The starting design was a 117-residue nanobody directed at a bacterial metallopeptidase family protein. How it sat on that target was uncertain, because modelling did not settle on a reliable arrangement of the two chains. Every structure described here, like every gain, loss or tie in binding, is a computational estimate rather than a measurement.

Target sequence: MIISRSVFERLVVQALDDLPEEFLAALDNVDVVIEREPTREQRLAAGVGGGTLFGLYEGVPQTEREGYGFVLPDKITIFKGPIMRYARTHAEIREIVRDTVIHELAHHFGISDERLRELGRY

Starting nanobody: QLQLVESGGGLVQAGGSLRLSCTASGSSYAMGWFRQGPGKEREFVAVILVITGNTYYVDSVKGRFTISRDNAKNTLYLQMNSLKSEDTAVYYCAAWVGRSPDGELYWGKGTRVTVSS

This is the structural model for those sequences.
């Protein structure tokens, strides 16, 4: 299907609202952003090479953030292109986004595979 | 090229209120307000993250200023209440478009706020 960026954004927001509470709490300190396609550098950082990448947790280097007394939080980038090539329905988009965000947060914050299985994930 | 146009600055008495606006020509990951007071360096005031809606404020304005965004109009607001003389500054709209080495932080031209006693 073909959907606009604004429709995709709404599906992302809906998926985030549906997260289990502990993951919602983790997002208080994490940005979520949307990019059309992963860069070569992002694919390398994720270790996927030429494979599919739906999202990626990324830090912002402290020395590059600026000298005005504010540091942007780390982010999870959601890649619209890869998701749209895989998903066939709006429900599938929401499901992929939800699973991607859970996985990235779990990996970064050390949420165990045991906890993920309790939530019906992994 | 992202363009940012601020409005809403002016002269106001201490204890008063102003609402600043900033219209953006395109998409961004985050938008915010910075200010530069007389003889001071530019400093952070407030930021809103576009997707999550999370907001951050410098301590000195917390509880007095509210940042918000109208996604449909691509317009950023700063509601400033209980203004103090130390809030006198040129207020700049800012937007983060990219966060890679080639990413950019874009600035508006600024709008002047003067708080008189």
């Amino acid at each position: 299907m073909i959907i606009s960026r604004s429709v995709f954004e709404r599906l992302v927001v809906q998926a985030l609202d549906d997260l289990p509470e502990e993951f919602l709490a983790a997002l208080d300190n994490v940005d979520v952003v949307i990019e059309r396609e992963p860069t070569r550098e992002q694919r390398l950082a994720a270790g996927v090479g030429g494979g599919t990448l739906f999202g990626l947790y990324e830090g912002v280097p402290q020395t590059e953030r600026e000298g005005y007394g504010f540091v942007l939080p780390d982010k999870i980038t959601i890649f619209k292109g890869p998701i749209m090539r895989y998903a066939r329905t709006h429900a599938e988009i929401r499901e992929i986004v939800r699973d991607t965000v859970i996985h990235e947060l779990a990996h970064h914050f050390g949420i165990s595979d045991e906890r993920l299985r309790e939530l019906g994930r992994y | 090229q992202l363009q940012l146009v601020e409005s809403g600055g002016g002269l106001v008495q201490a204890g008063g209120s102003l609402r600043l606006s900033c219209t953006a020509s395109g998409s961004s990951y985050a938008m915010g307000w910075f200010r530069q007071g007389p003889g001071k360096e530019r400093e952070f005031v407030a930021v809103i993250l576009v997707i999550t809606g999370n907001t951050y404020y410098v301590d000195s304005v917390k509880g007095r200023f509210t940042i918000s965004r109208d996604n449909a109009k691509n317009t950023l607001y700063l509601q400033m209440n209980s203004l103090k003389s130390e809030d006198t500054a040129v207020y700049y709209c800012a937007a983060w478009v990219g966060r890679s080495p080639d990413g950019e932080l874009y600035w508006g031209k600024g709008t002047r706020v003067t708080v008189s006693s």

Residues are numbered sequentially along each chain, not by an antibody scheme. Each candidate was made from the parent, meaning the best design up to that point, and compared with it. CDR1, CDR2 and CDR3 are the nanobody's three variable loops.

## Candidate 1: Y56N

The predicted effect of Y56N, at the far edge of the binder's CDR2, was to reduce binding relative to the parent. A broad aromatic ring gave way to a short polar amide. Neither design could be placed reliably on the target, so no particular contact explained the loss.

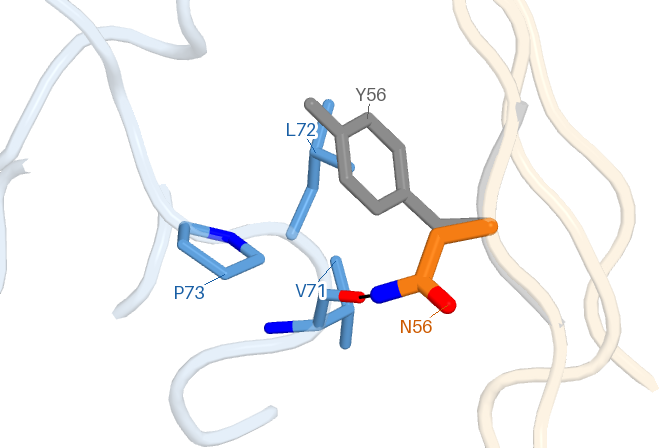
Y56N near target V71, L72 and P73, with the old binder laid onto the new pose, the old side chain gray, the new one orange and target residues blue. Dashes in these pictures mark polar contacts in a single prediction; a bond that most other predictions lack is treated as absent in the text.

## Candidate 2: N54K and Y56M

The bottom line on N54K with Y56M was poorer predicted binding. The pair added a positive charge to CDR2 and exchanged its tyrosine ring for a flexible chain. With the placement still uncertain and two mutations made at once, neither could be singled out.

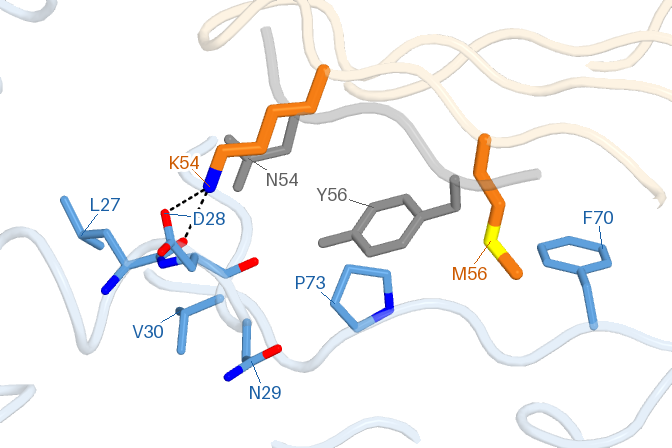
N54K and Y56M with target L27 to V30, F70 and P73.

## Candidate 3: Y56G

In silico, the Y56G candidate's affinity declined relative to the parent. Glycine removed the side chain altogether, and again there was no dependable structure to inspect. All three candidates lacking Y56 had fallen behind, which suggested that the tyrosine was useful.

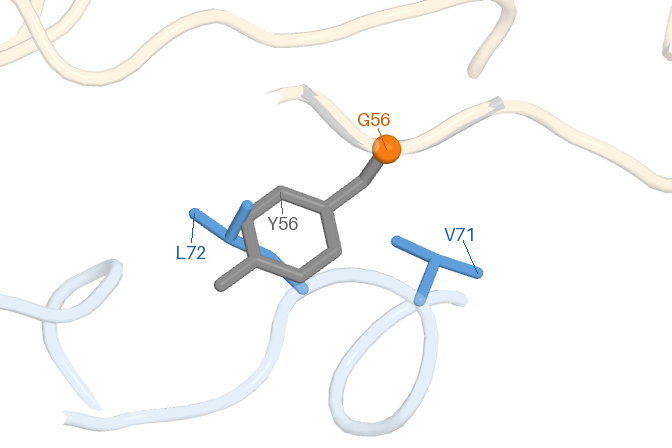
Y56G near target V71 and L72, with the old binder superimposed on the new pose.

## Candidate 4: N54S

The binder with N54S was a weaker predicted hit than the parent. Serine is polar like asparagine, but its shorter reach and lack of an amide may have cost hydrogen bonds. The unresolved pose left that idea untested, and the starting design remained the parent.

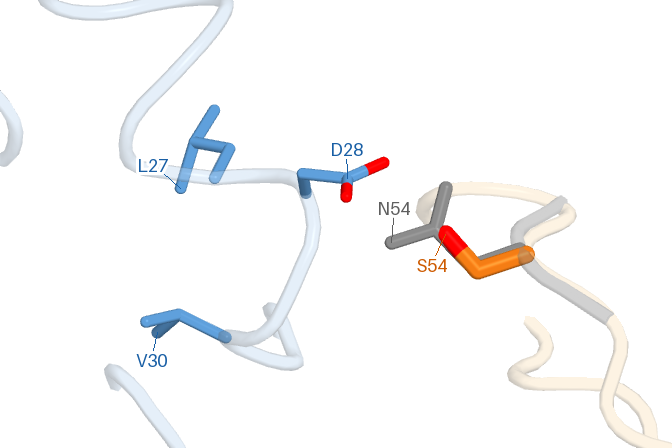
N54S with target L27, D28 and V30.

## Candidate 5: G98Q

The G98Q candidate, modelled in complex with the target, appeared to be a far stronger binder. The complex now had a well-defined arrangement, in which Q98 of the binder's CDR3 rested against E35 on a target strand.

Glycine offers no side chain and leaves a loop very flexible. Glutamine may have helped both by supplying a polar surface suited to its acidic neighbor and by restricting the loop's motion. This candidate became the parent.

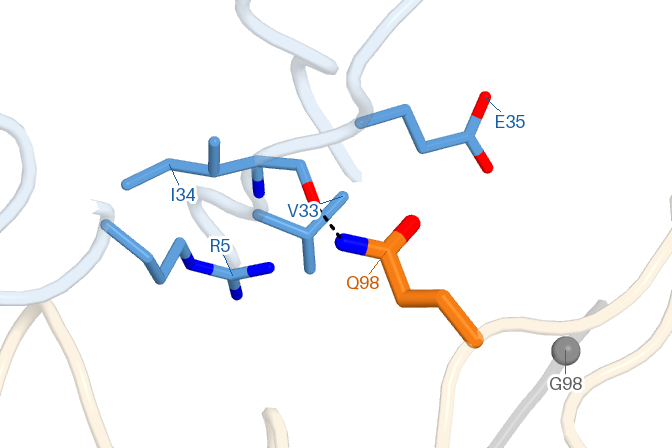
G98Q with target R5, V33, I34 and E35.

## Candidate 6: L49K

Once L49K was introduced into CDR2, the nanobody became a far weaker binder in the model. The parent's L49 lay against target D31 and P73, whereas the mutant could no longer be positioned with confidence. A lysine beside an aspartate might look like a ready salt bridge, but the result suggested that leucine's compact, branched shape mattered more than an opposite charge.

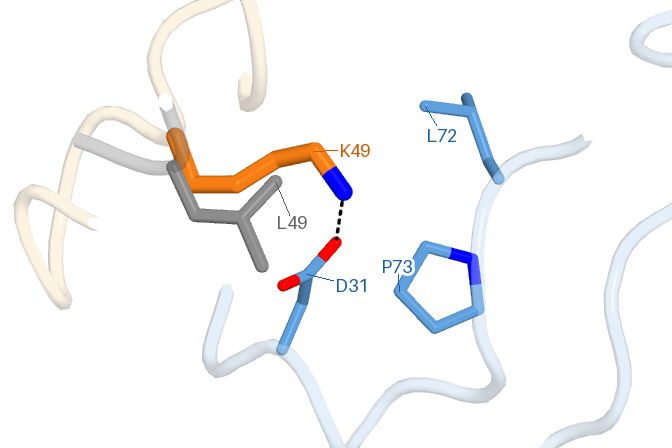
L49K with target D31, L72 and P73.

## Candidate 7: I51R

What I51R did to computed binding was reduce it sharply. In the parent, I51 of CDR2 nestled between target E9, on a helix, and V32, on a strand. With arginine there, no reliable pose remained. A long, charged side chain probably fitted this partly hydrophobic spot poorly, even with a glutamate nearby.

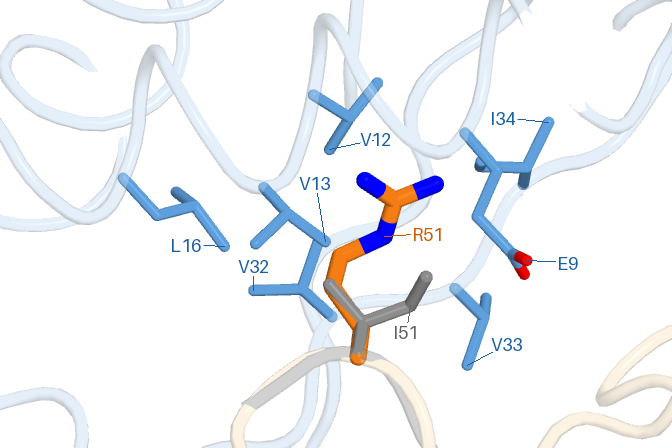
I51R laid onto the earlier design's pose, with target E9, V12, V13, L16 and V32 to I34.

## Candidate 8: Q98Y and P101L

For the CDR3 pair Q98Y and P101L, the verdict was poorer predicted binding. Tyrosine leaned on target E35 as glutamine had. Binder position 101 stayed peripheral, with proline grazing target E64 and leucine grazing E41 and P61. These similar contacts did not explain the decline or show which mutation caused it.

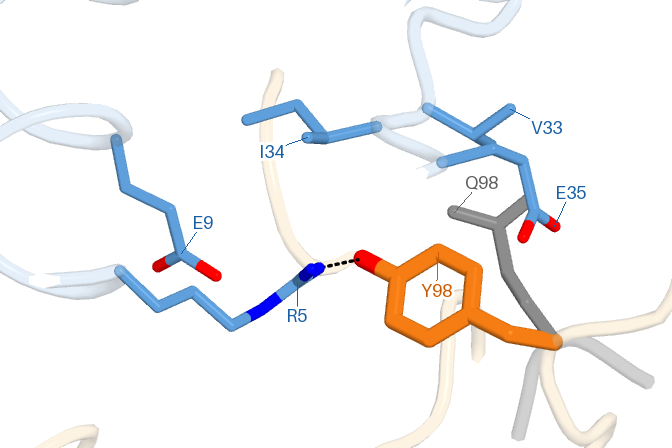
Q98Y with target R5, E9 and V33 to E35.

## Candidate 9: L49Y and P101K

With L49Y and P101K, affinity in silico fell far below the parent's. The arrangement that had held binder L49 against target D31 and P73 gave way to an uncertain one. Since P101 had only brushed target E64, the bulky ring at 49 was the likelier cause, although the pair did not isolate it.

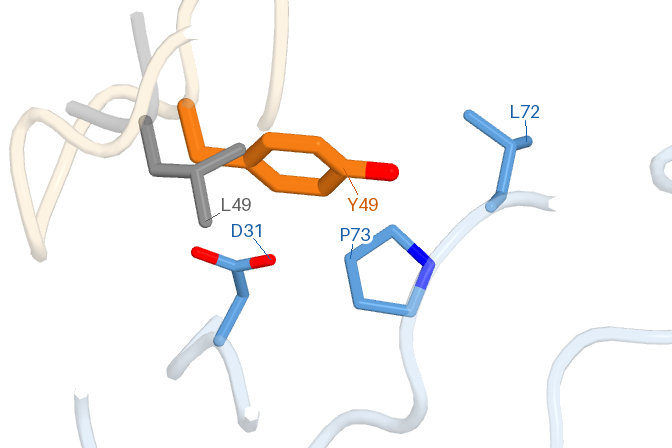
L49Y with target D31, L72 and P73.

## Candidate 10: T52S

The binder carrying T52S was predicted to be a much weaker hit than the parent. T52 in CDR2 had pressed against target V32, and the serine version had no trustworthy placement. Serine keeps threonine's hydroxyl but lacks its methyl group, so that small piece of nonpolar surface, or the stiffness that branching gives a loop, seemed to matter.

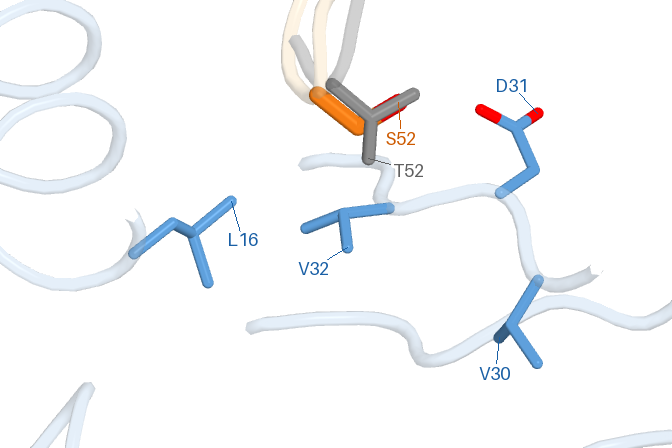
T52S with target L16, V30, D31 and V32.

## Candidate 11: V50L and T52I

Modelled with the target, the candidate combining V50L and T52I looked far weaker. In the parent, binder V50 had only skimmed target E9 while T52 met V32, and the double mutant lost that defined pose.

Both mutations added bulk, so either could have crowded the interface. Taken with T52S, the result was also consistent with position 52 needing both the methyl and the hydroxyl of threonine.

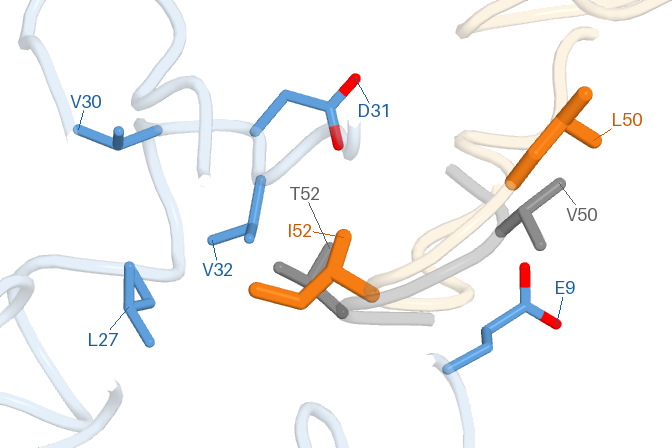
V50L and T52I with target E9, L27 and V30 to V32.

## Candidate 12: P101Q

Once P101Q was in place, the binder was predicted to be neither tighter nor weaker. Proline's glancing contact with target E64 disappeared, and glutamine found no lasting partner. The proline ring evidently contributed little that glutamine could not match, and the mutation was not kept.

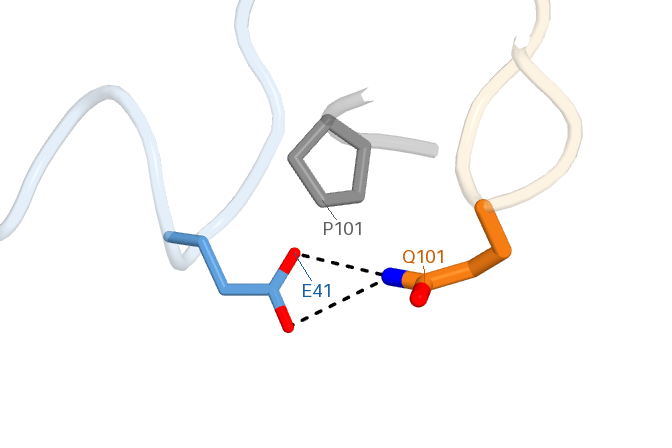
P101Q near target E41, with the old binder overlaid on the new pose.

## Candidate 13: L49Y and I51L

The computed effect of L49Y with I51L was a large reduction in binding. The parent's L49 had touched target D31 and P73, and its I51 had touched E9 and V32, but the mutant's position was unresolved. Leucine branches differently from isoleucine, so even that swap may have disturbed the fit. Still, every candidate that replaced L49 had suffered badly, and I51L could not be judged separately.

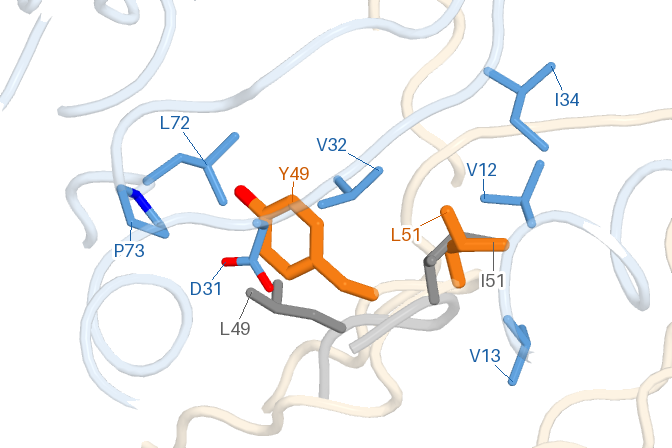
L49Y and I51L with target V12, V13, D31, V32, I34, L72 and P73.

## Candidate 14: Y29H

The bottom line on Y29H, in CDR1, was improved predicted binding. Tyrosine had rested on target V33, and histidine kept that contact while adding a hydrogen bond to D31 on the same strand. Elsewhere, binder L49 lost its contact with target P73.

Histidine offers a flat ring for packing and ring nitrogens that can donate to a carboxylate, which plausibly suited this pairing of valine and aspartate. Y29H joined G98Q in the new parent.

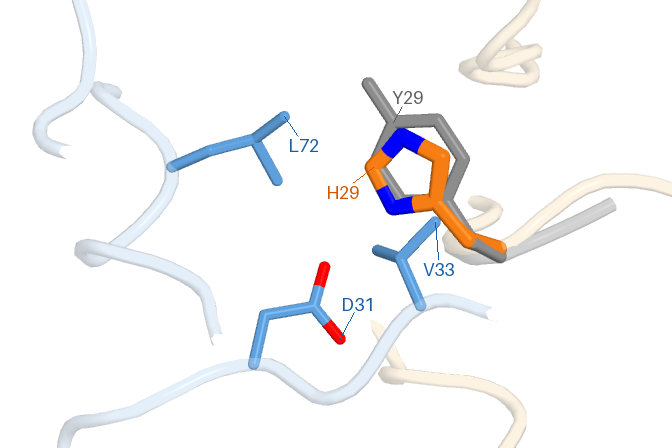
Y29H with target D31, V33 and L72.

## Candidate 15: Q98Y

In silico, Q98Y on its own lowered affinity relative to the parent. By this stage, binder Q98 lay against target V33 and E35 and formed a hydrogen bond to K75. Tyrosine touched V33, L72 and K75 but made no such bond. Binder H29 also lost its hydrogen bond to target D31, although I51 gained contact with target I34.

The added packing apparently did not repay the lost polar interactions, so glutamine stayed.

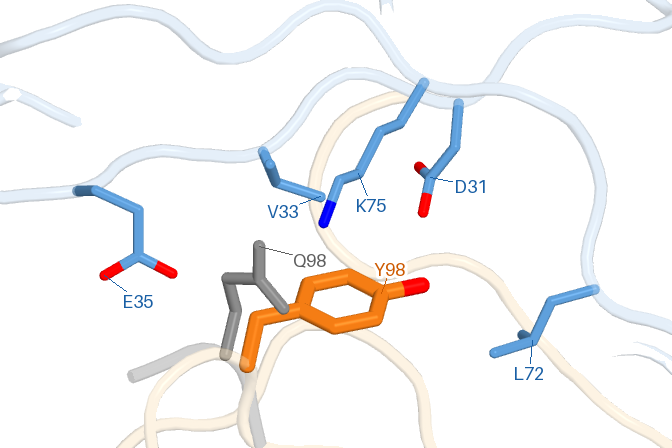
Q98Y with target D31, V33, E35, L72 and K75.

## Candidate 16: S100G

The binder with S100G was, by prediction, a hit comparable to the parent. Serine and glycine at this CDR3 position each made only marginal contact with target E35. The hydroxyl therefore seemed dispensable, but removing it brought no advantage, and the parent was retained.

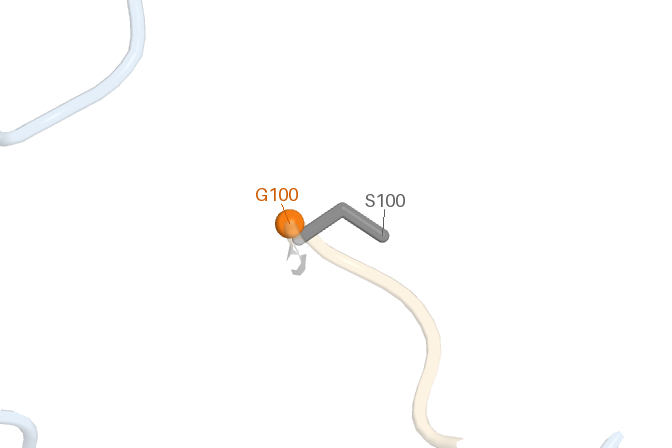
S100G, with no target residue near enough to be drawn.

## Candidate 17: P101G and G103E

The candidate with P101G and G103E, modelled in the complex, appeared to bind far more strongly. Neither CDR3 position had held a steady target contact in the parent. Now the backbone of G101 hydrogen-bonded to target E35, while E103 lay against target R65 and formed a salt bridge with K75. Binder Q98 also gained a hydrogen bond to target T77, and I51 came into contact with target I34.

Proline has no backbone NH to donate, so glycine may have supplied one while letting the loop bend toward E35. Glutamate, meanwhile, brought a negative charge to two basic residues. Both explanations were plausible, but neither mutation was tested alone, and they were carried forward together.

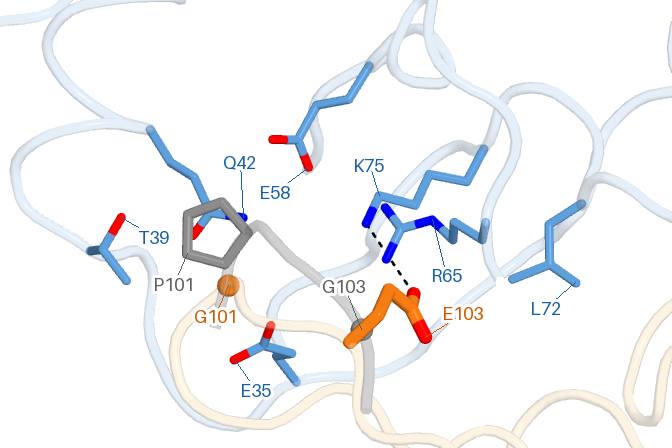
P101G and G103E with target E35, T39, Q42, E58, R65, L72 and K75.

## Candidate 18: S100H

Once S100H was introduced, modelled binding became neither tighter nor weaker. In this parent, binder position 100 hydrogen-bonded to target E35 through its backbone, and histidine preserved that bond. Binder N54 lost its packing against target D28 without evident cost. A backbone contact depends little on the side chain, which probably explained the tie, and serine was kept.

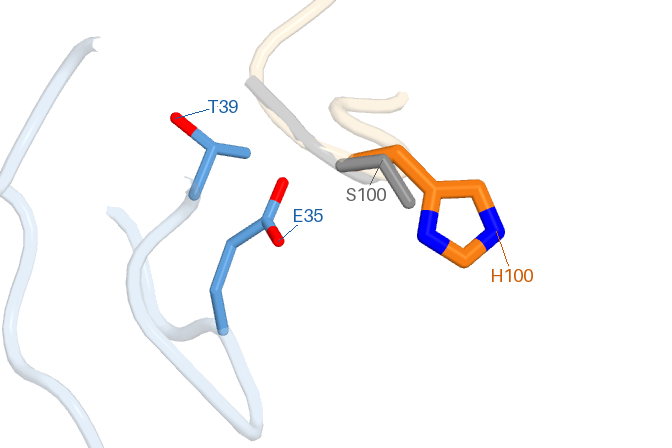
S100H with target E35 and T39.

## The resulting design

The best design overall was candidate 17, which carried Y29H, G98Q, P101G and G103E. Its predicted binding was far better than that of the starting design, and its interface was modelled with confidence.

Final nanobody: QLQLVESGGGLVQAGGSLRLSCTASGSSHAMGWFRQGPGKEREFVAVILVITGNTYYVDSVKGRFTISRDNAKNTLYLQMNSLKSEDTAVYYCAAWVQRSGDEELYWGKGTRVTVSS

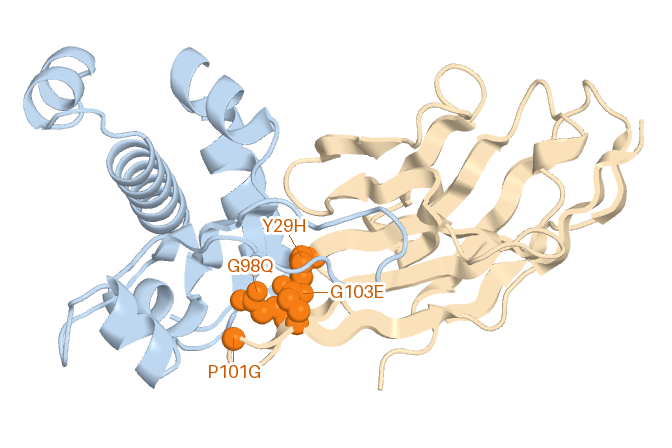
The whole final complex, with the target pale blue, the binder pale orange and the side chains that differ from the start as orange spheres.

## What the predictions favored

The predictions favored a binder that followed the target strand from D31 to E35, matching its alternating acidic and hydrophobic residues. Histidine at binder position 29 paired with target D31 and covered V33. Glutamine at 98 hydrogen-bonded to target E35, K75 and T77, and was preferred to tyrosine. Glycine at 101 together with glutamate at 103 let CDR3 engage target E35, R65 and K75, while position 100 tolerated varied side chains.

In CDR2, the models favored compact, branched residues: L49 against target D31, I51 against E9, V32 and I34, and T52 against V32. The final complex also suggested reasons to keep an amide at 54 and a tyrosine at 56. Binder N54 hydrogen-bonded to the backbone of target L27 and D28, while Y56 bonded to target N29 and rested on F70. Binder F34, R42, F44, V47, W96 and W107 surrounded the target loop bearing Y68, F70 and L72, though none was varied.

The changes to avoid, according to these predictions, were placing long positive side chains at 49 or 51 merely because an acid lay nearby, adding bulk across 49 to 52, trimming T52 or N54, and removing the ring at 56. The preferred binder kept that close CDR2 fit and added well-placed polar partners in CDR1 and CDR3.